Designing a nanobody against glutathione S-transferase

Target, glutathione S-transferase from Gammaproteobacteria: MSLNPNGKIPVLVLEDGRVLSESNAILGYLAEGTKFIPTDTFIKAKMYQWMFFEQYSHEPFIAVARFINKYLGLPPERIEEYHNLQPKGHKALSIMDNALVEHDYLVGNELTIADIALYAYTHVAEEGGFNLKLYPNIQVWCQRIREYLGYVDMI

Starting nanobody, numbered sequentially along the chain: QVQLVESGGGSVQAGGSLRLSCAASGSIENFALMAWFRQAPGKGREGVAVIGAGKVLYDAVKGRFTISQDNAKNTLYLQMNSLKPEDTAMYYCAAITLLNLALILSGLGGYYYWGQGTQVTVSS

Predicted structure:
């Protein structure tokens, strides 16, 4: 149950009219055959495990806390919800930070679409009240992703 | 910063051909999508062709233009055949990384990279 601040679920519409929804499915479709999707069957399964973690265990808490805090201004009627999200968001970030102790990226030492998917709300998690100084491996990981992929801020 | 630089524009008679190139300063393997757009004088910018994951995903000028890429050379191409005066426009290369795509898909906003454009003029 996600509160999308833009009000629409993203879709990819192909020229032949076929439609693909879900951001993680769209990422997988557009990255198929690239270096960002592992070829080893077990490593690819670990990649998908992190993609599902993003959808189920990360985004519903971190993105929603950010929406309540940044866009709604933490209104009184949402304060209890916001506080209930904090332990769950910190749990997700702790799981990620622990996975990054021994690897440069979430699946291993190669960047995959799992890292790309989780980067989106992780790099702005402080806007939802999550102090990233608690997660030093995440901070290094965010910088590593920006340098590898050439992240560009708004001009 | 990734930079995209177009080349290959120029003037040509109707029925002629041109091949546009877009050189990228970084690896084009990091782009989820690359595209050609064009803008005729007094008109809005419109999409011409889009390529992603090695597949042509959109082609507004079917049968006359062909989008392709060469990953080893970090270059996107637009082969333009059977040119008509209405094809006269500034042609722009555009790209989006997988990272910026993920930001857009998450509702966080993201960036397309744009080249400075190359002029194509087709005379009757």
């Amino acid at each position: 149950m996600s509160l999308n601040p833009n009000g629409k679920i993203p879709v990819l519409v192909l020229e032949d009219g076929r439609v693909l929804s879900e951001s993680n499915a769209i990422l997988g479709y557009l990255a198929e055959g690239t270096k960002f999707i592992p070829t080893d069957t077990f490593i690819k399964a670990k990649m998908y495990q992190w993609m599902f973690f993003e959808q189920y265990s990360h985004e519903p808490f971190i993105a929603v806390a950010r929406f309540i805090n940044k866009y709604l201004g933490l209104p009184p009627e949402r304060i209890e919800e916001y506080h209930n999200l904090q332990p769950k968001g910190h749990k997700a970030l702790s799981i990620m930070d622990n996975a990054l102790v021994e690897h440069d990226y979430l699946v291993g030492n190669e960047l995959t679409i799992a890292d790309i998917a989780l980067y989106a709300y992780t790099h702005v998690a402080e806007e939802g009240g999550f102090n990233l100084k608690l997660y030093p491996n995440i901070q290094v990981w965010c910088q590593r992703i920006r340098e590898y992929l050439g992240y560009v801020d708004m001009i | 910063q990734v930079q995209l630089v177009e080349s290959g524009g120029g003037s040509v008679q109707a029925g002629g051909s041109l091949r546009l190139s877009c050189a990228a300063s970084g690896s084009i393997e990091n782009f989820a999508l690359m595209a050609w757009f064009r803008q005729a004088p007094g008109k809005g910018r419109e999409g011409v062709a889009v390529i992603g994951a090695g597949k042509v995903l959109y082609d507004a000028v079917k049968g006359r233009f062909t989008i392709s890429q060469d990953n080893a050379k970090n270059t996107l191409y637009l082969q333009m055949n059977s040119l008509k005066p209405e094809d006269t426009a500034m042609y722009y290369c555009a790209a989006i990384t997988l990272l910026n795509l993920a930001l857009i898909l998450s509702g966080l906003g993201g960036y397309y990279y744009w080249g400075q454009g190359t002029q194509v003029t087709v005379s009757s």

All structures and changes in binding here come from computation, not experiment.

1. Problem: What happens when the nanobody takes asparagine in place of Ala53 in CDR2 and, in CDR3, glycine in place of Asn100 and arginine in place of both Leu103 and Ser106? Solution: Predicted binding is improved, and all four mutations carry forward. Arg106 keeps serine's contacts with target Tyr121, adding salt bridges to target Glu54 and Glu59 and a hydrogen bond to Asn24. Arg103 trades packing for a hydrogen bond to target His123, while Asn53 bonds to the target backbone at Leu30 and Glu32. Gly100 makes no lasting contact. Pairing a long cation with acidic helix residues plausibly helps, though no mutation is isolated.

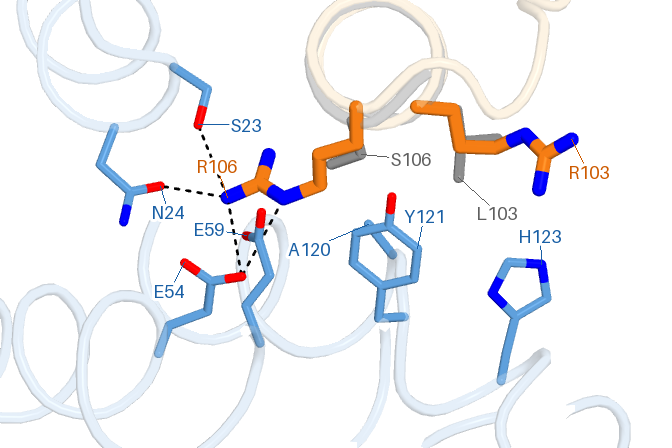
Arginine in place of Ser106 and Leu103 near target Glu54, Glu59 and His123, with old side chains gray, new ones orange and target residues blue. Each close-up shows one of several predicted models, with close polar atoms joined by dashes; only those that persist from model to model count as bonds in the text.

2. Problem: How does the best design so far fare with leucine in place of Asn53, phenylalanine in place of Asp59, aspartate in place of Leu101 and methionine in place of Arg103? Solution: It underperforms badly in silico. No reliable binding arrangement emerges, so new contacts cannot be read. The mutations remove the side chains bonding to the target's backbone and His123, and put a charge where Leu101 meets target Leu27, a likely penalty.

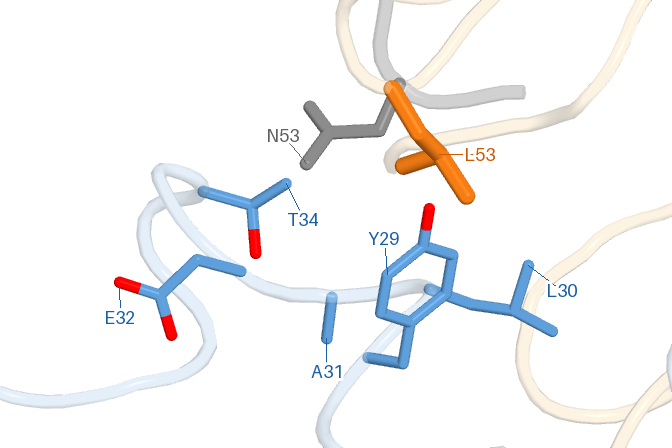
Leucine in place of Asn53, with target Leu30 and Glu32.

3. Problem: What follows from valine in place of Leu33, arginine in place of Asn53, methionine in place of Ala102 and leucine in place of Arg106? Solution: Predicted binding is reduced. Leu106 still touches target Tyr121 but cannot pair with the glutamates. Arg53 loses asparagine's backbone bonds, and the shorter Val33 in CDR1 hardly reaches target Leu30. Met102 moves from target Leu27 to Ser23 and Ala117, which apparently does not compensate.

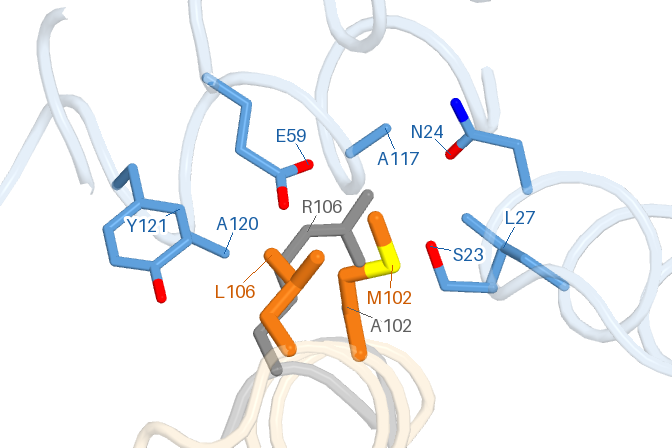
Leucine in place of Arg106 and methionine in place of Ala102, near target Leu27, Glu59 and Tyr121.

4. Problem: Does valine in place of Leu57, with serine in place of Asp59, make a difference in CDR2? Solution: Predicted binding is essentially unchanged, and neither is kept. Where leucine only grazes the target's strand, Val57 rests on target Leu12 and forms a backbone hydrogen bond with Glu15. Ser59, like aspartate, scarcely meets that glutamate. The added contacts bring no evident gain.

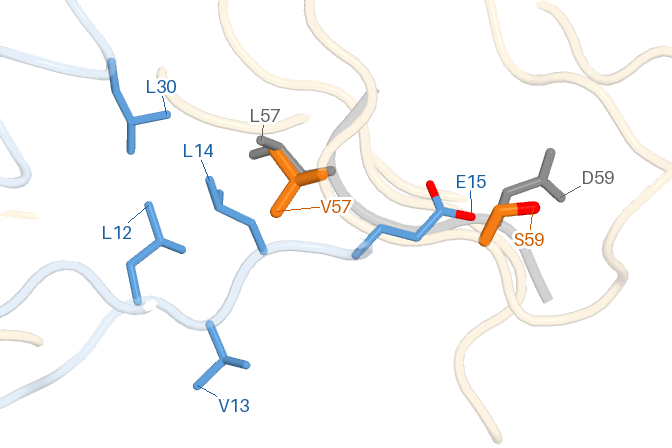
Valine in place of Leu57 and serine in place of Asp59, beside target Leu12 and Glu15.

5. Problem: What about lysine in place of Gly26, phenylalanine in place of Asn53 and tryptophan in place of Leu57? Solution: This variant is predicted to destabilize the complex. Phe53 swaps backbone hydrogen bonds for packing on target Leu30, Ala31, Thr34 and Phe36. Trp57 reaches target Met1 and Leu30, while Lys26 contributes little. The nanobody shifts, and its Leu33, Leu98 and Leu101 lose contacts, suggesting that the rings displace an existing fit.

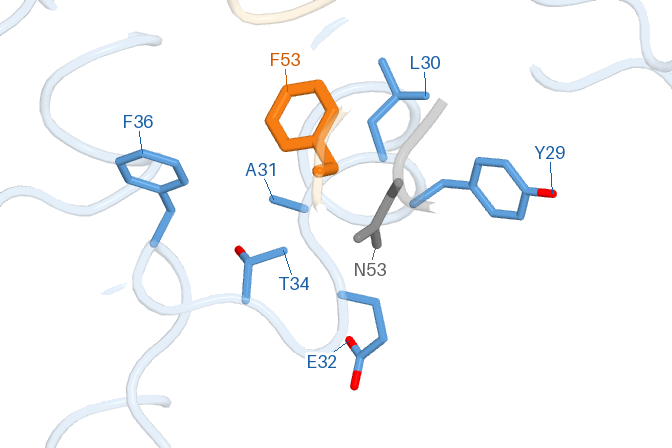
Phenylalanine in place of Asn53, near target Leu30, Thr34 and Phe36.

6. Problem: How does the nanobody respond to lysine in place of Asp59, asparagine in place of Thr97 and phenylalanine in place of Leu98? Solution: It outperforms the best design so far in silico, and takes over. Phe98 retains leucine's contacts with target Ala31, Phe36 and Ile116 and extends to Leu30, perhaps filling this hydrophobic patch better. Asn97 bonds to the backbone of target Leu149, which threonine only brushes. Lys59 brings a complementary charge against target Glu15. Any of these could contribute.

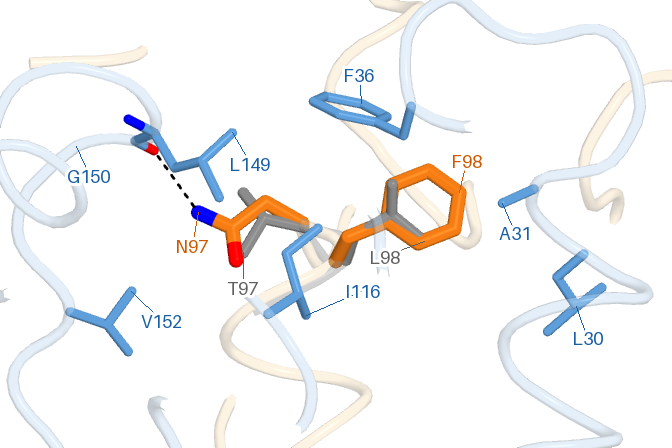
Phenylalanine in place of Leu98 and asparagine in place of Thr97, near target Leu30, Phe36 and Leu149.

7. Problem: What results from lysine in place of both Asn53 and Arg103, with threonine in place of Leu108? Solution: Predicted binding stays about level, so the variant is set aside. The lysines lose the hydrogen bonds to the target's backbone and His123 but still lie against the target. Thr108 keeps leucine's packing, adds target Arg66 and Val124, and bonds to the backbone of Ala120. Either gains offset losses, or those lost bonds matter little.

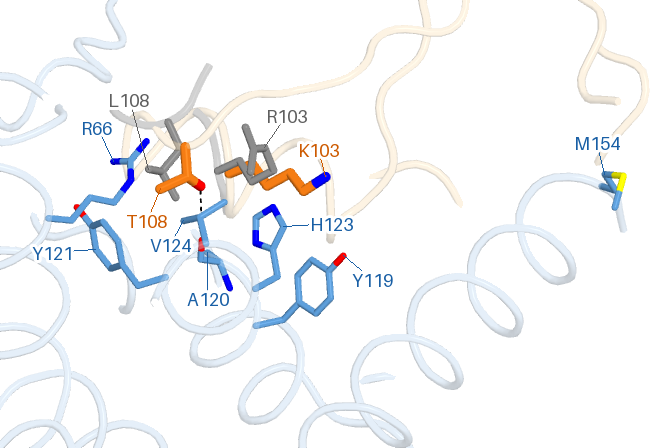
Threonine in place of Leu108 and lysine in place of Arg103, near target Ala120 and His123.

8. Problem: What does isoleucine in place of Phe31 do alongside valine in place of Leu57? Solution: The pair is predicted to stabilize the complex, and joins the best design so far. Val57 packs on target Leu12 rather than Met1, and the nanobody's Val56 now meets target Glu15. Neither side chain at CDR1 position 31 holds a contact. Valine suits strands, but it brings no gain in variant 4, so the contacts leave this improvement partly unexplained.

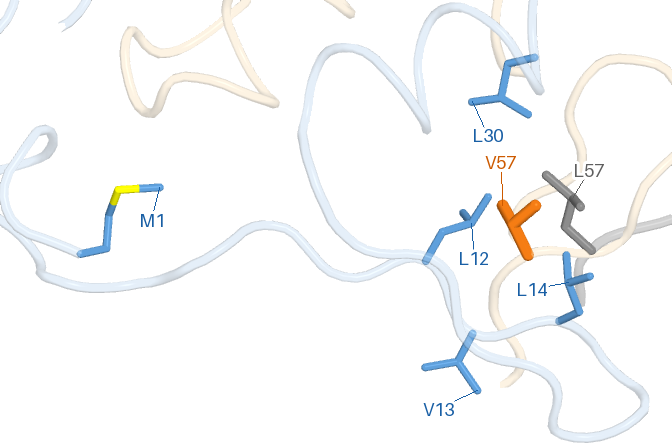
Valine in place of Leu57, near target Met1 and Leu12.

9. Problem: What comes of glutamine in place of Leu99, serine in place of Arg103 and leucine in place of Tyr112? Solution: Predicted binding hardly moves, and none is adopted. Gln99 keeps target Tyr119 and Leu149 but gives up Ile145 and Tyr151. Ser103 lets go of target His123, and position 112 stays out of contact. Arg103 therefore looks dispensable, and position 99 seems to accept a neutral polar side chain.

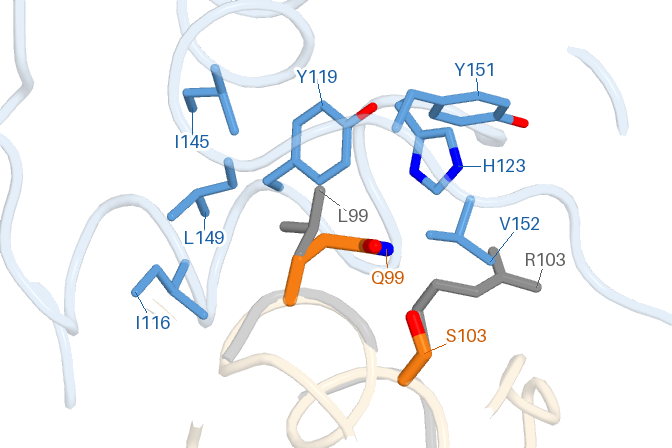
Glutamine in place of Leu99 and serine in place of Arg103, near target Tyr119, His123 and Leu149.

10. Problem: How do phenylalanine in place of Leu99 and tryptophan in place of Tyr111 fare? Solution: The variant roughly ties in silico and is not retained. Phe99 loses target Tyr151 but adds Leu111, Ile116 and Tyr148. Trp111 abandons tyrosine's packing on target Val152 and Met154. Better filling at one site may cancel a loss at the other.

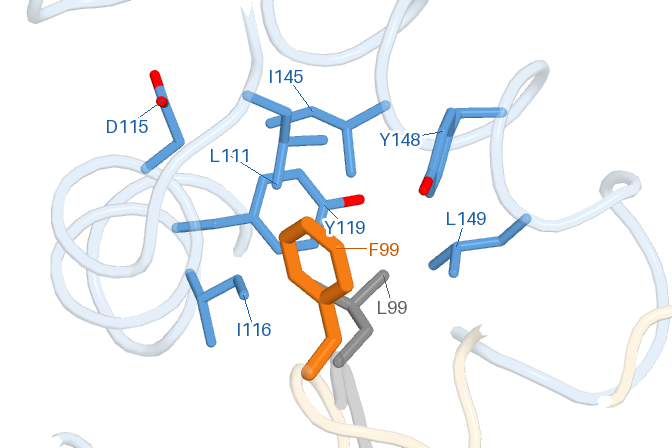
Phenylalanine in place of Leu99, near target Leu111, Ile116 and Tyr148.

11. Problem: What happens with glutamine in place of Phe98 and lysine in place of both Leu101 and Arg106? Solution: Predicted binding is sharply reduced, and the nanobody shifts. Lys106 preserves the salt bridges, which directs suspicion to the other mutations. Gln98 loses target Leu30 and Ala31, and Lys101 loses target Leu27. Burying polar groups against these hydrophobic helix residues is probably costly.

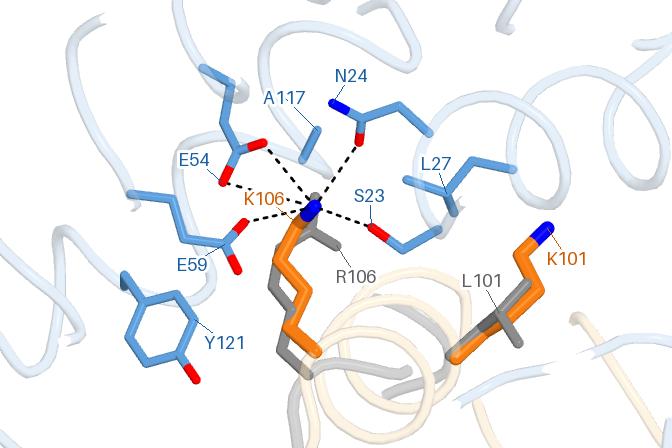
Lysine in place of Arg106 and Leu101, near target Leu27, Glu54 and Glu59.

12. Problem: What is the effect of glutamine in place of Glu29, tyrosine in place of Asn53, histidine in place of Lys59 and arginine in place of Tyr111? Solution: The variant underperforms in silico. His59 loses the salt bridge that lysine by now makes with target Glu15. Tyr53 moves from target Leu30 and Glu32 to Gly33 and Thr34. Arg111 exchanges packing on target Val152 and Met154 for a salt bridge to Asp153, apparently too little in return. Position 29 remains peripheral.

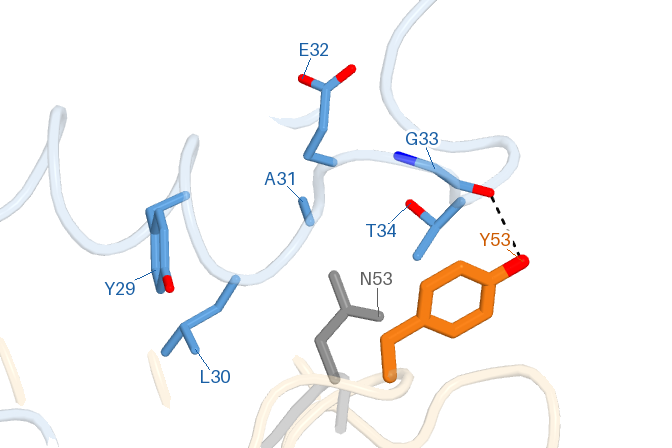
Tyrosine in place of Asn53, near target Glu32, Gly33 and Thr34.

13. Problem: Where do methionine in place of Leu33, proline in place of Leu99 and isoleucine in place of Leu101 lead? Solution: They are predicted to destabilize the complex. Met33 gains packing on target Leu30, but Pro99 retains only target Leu149, and Ile101 slips off target Leu27 and scarcely reaches Leu30. Shape seems to matter alongside hydrophobicity, and proline may also constrain CDR3.

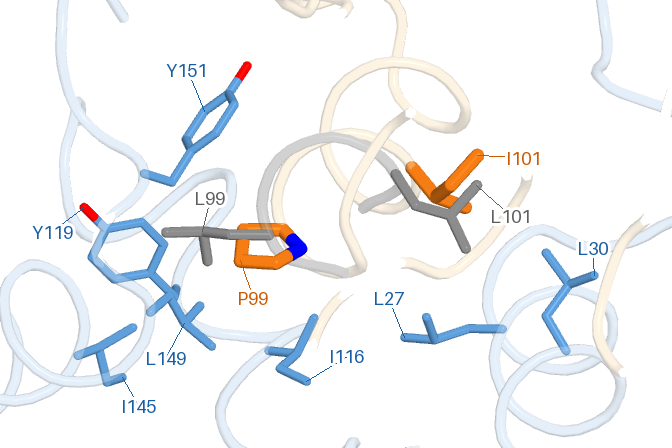
Proline in place of Leu99 and isoleucine in place of Leu101, near target Leu27, Leu30 and Leu149.

14. Problem: What about leucine in place of Glu29, valine in place of Asn30, tryptophan in place of Leu33 and asparagine in place of Arg106? Solution: Predicted binding is greatly reduced. Neutral, short Asn106 stays on target Tyr121 but loses Asn24, Glu54 and Glu59. Val30 forfeits hydrogen bonds to target Lys35 and the backbone of Tyr148, while Leu29 and Trp33 add no real packing. The missing polar network is the likely cause.

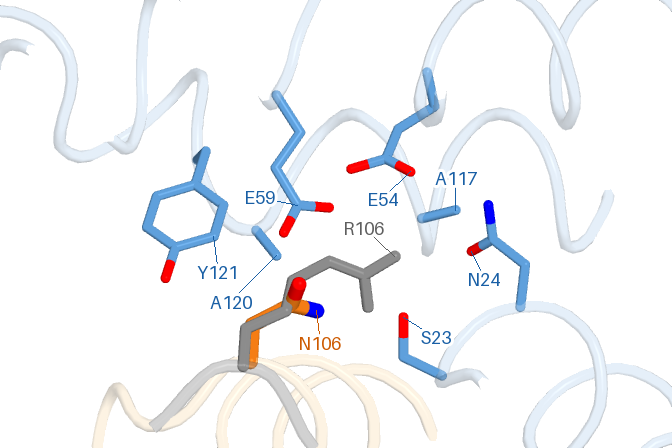
Asparagine in place of Arg106, near target Asn24, Glu54 and Glu59.

15. Problem: How does the nanobody fare with leucine in place of Phe98, asparagine in place of Arg106, arginine in place of Tyr112 and threonine in place of Tyr113? Solution: It underperforms by a wide margin in silico. The salt bridges at 106 vanish again, and Leu98 misses target Leu30 and Ala31. Thr113 loses tyrosine's backbone bond to target Gly150 and most of its hold on Val152. Arg112 newly touches target Met154, seemingly a poor exchange.

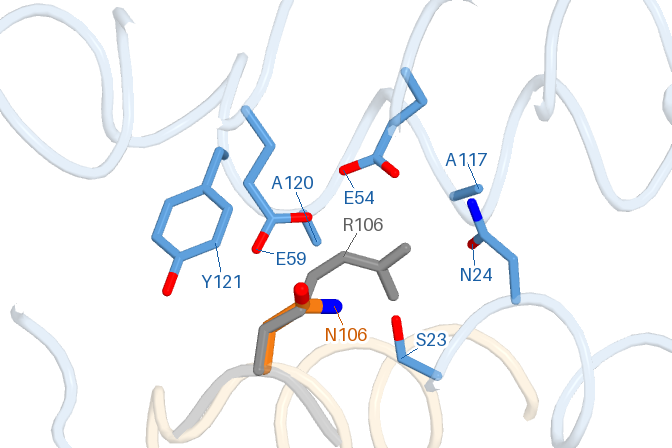
Asparagine in place of Arg106, with target Glu54, Glu59 and Tyr121.

16. Problem: What follows from valine in place of Phe98, arginine in place of Leu105 and leucine in place of Tyr111? Solution: These mutations are predicted to destabilize the complex severely. Arg105 leaves target Ile26 and Leu27 and bonds to the backbone of Ile9 and Pro10. Val98 picks up target Leu149 but loses Leu30 and Ala31, and Leu111 trades target Val152 and Met154 for Asp153. New hydrogen bonds apparently cannot replace the hydrophobic cover.

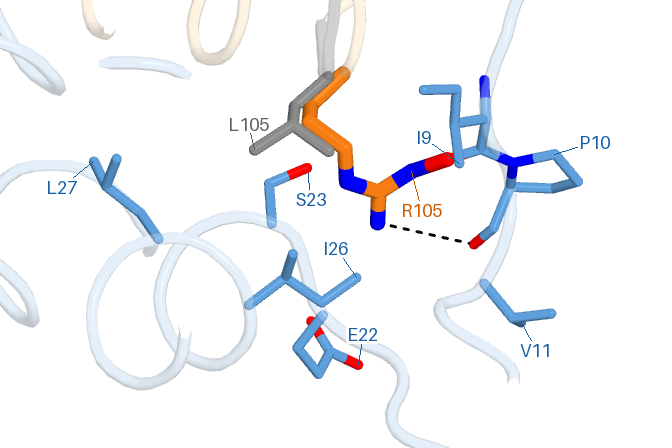
Arginine in place of Leu105, near target Ile9, Pro10 and Leu27.

17. Problem: What results from leucine in place of Gly52, tyrosine in place of Phe98, glutamate in place of Leu99 and phenylalanine in place of Leu101? Solution: Predicted binding falls steeply. Tyr98 keeps the ring's contacts, Leu52 gains target Leu12 and Leu30, and Phe101 swaps target Leu27 for Ile26. Glu99 touches the same residues as the tolerated glutamine, so contacts alone explain little. A buried charge, an unsatisfied hydroxyl or crowding could be responsible.

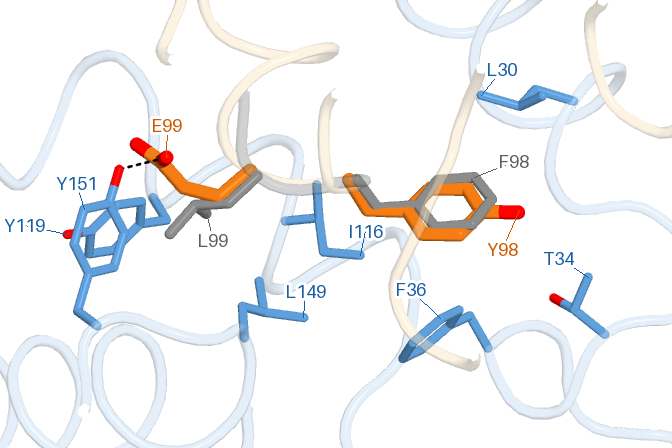
Tyrosine in place of Phe98 and glutamate in place of Leu99, near target Phe36, Tyr119 and Leu149.

The best design overall is variant 8, which includes the mutations of variants 1 and 6. It far outperforms the starting nanobody in silico, with a confidently predicted interface.

Final nanobody: QVQLVESGGGSVQAGGSLRLSCAASGSIENIALMAWFRQAPGKGREGVAVIGNGKVVYKAVKGRFTISQDNAKNTLYLQMNSLKPEDTAMYYCAAINFLGLARILRGLGGYYYWGQGTQVTVSS

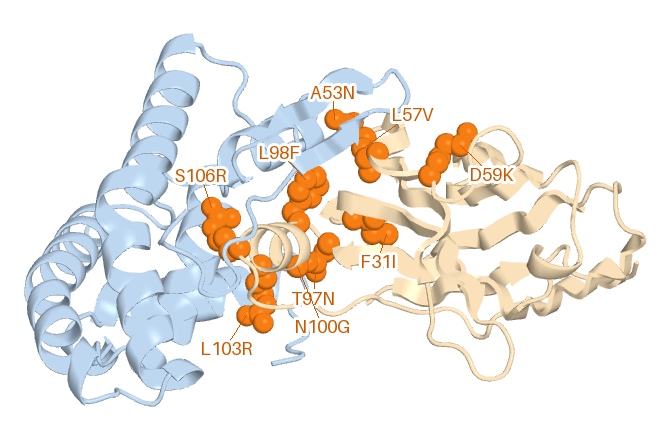
The final complex, with the target pale blue, the nanobody pale orange and side chains that differ from the start as orange spheres.

What does this target want? The predictions favor a hydrophobic CDR3 with a well-placed positive charge. The nanobody's Phe98, Leu101 and Leu105 cover the target's helical surface around Ile26, Leu27, Leu30 and Ile116, while Arg106 pairs with target Glu54 and Glu59. Every variant replacing one of these four does worse, though always with other mutations present. Around them, the favored design has Asn30, Asn53 and Asn97 bonding to target backbone, Val57 on target Leu12, Lys59 opposite target Glu15, and Tyr111 and Tyr113 on target Val152.

Position 103 appears permissive, and position 99 accepts leucine, phenylalanine or glutamine. The predictions argue against neutral side chains at 106, charges at 99, 101 or 105, proline at 99, smaller or more polar residues at 98, and aromatic rings at 53.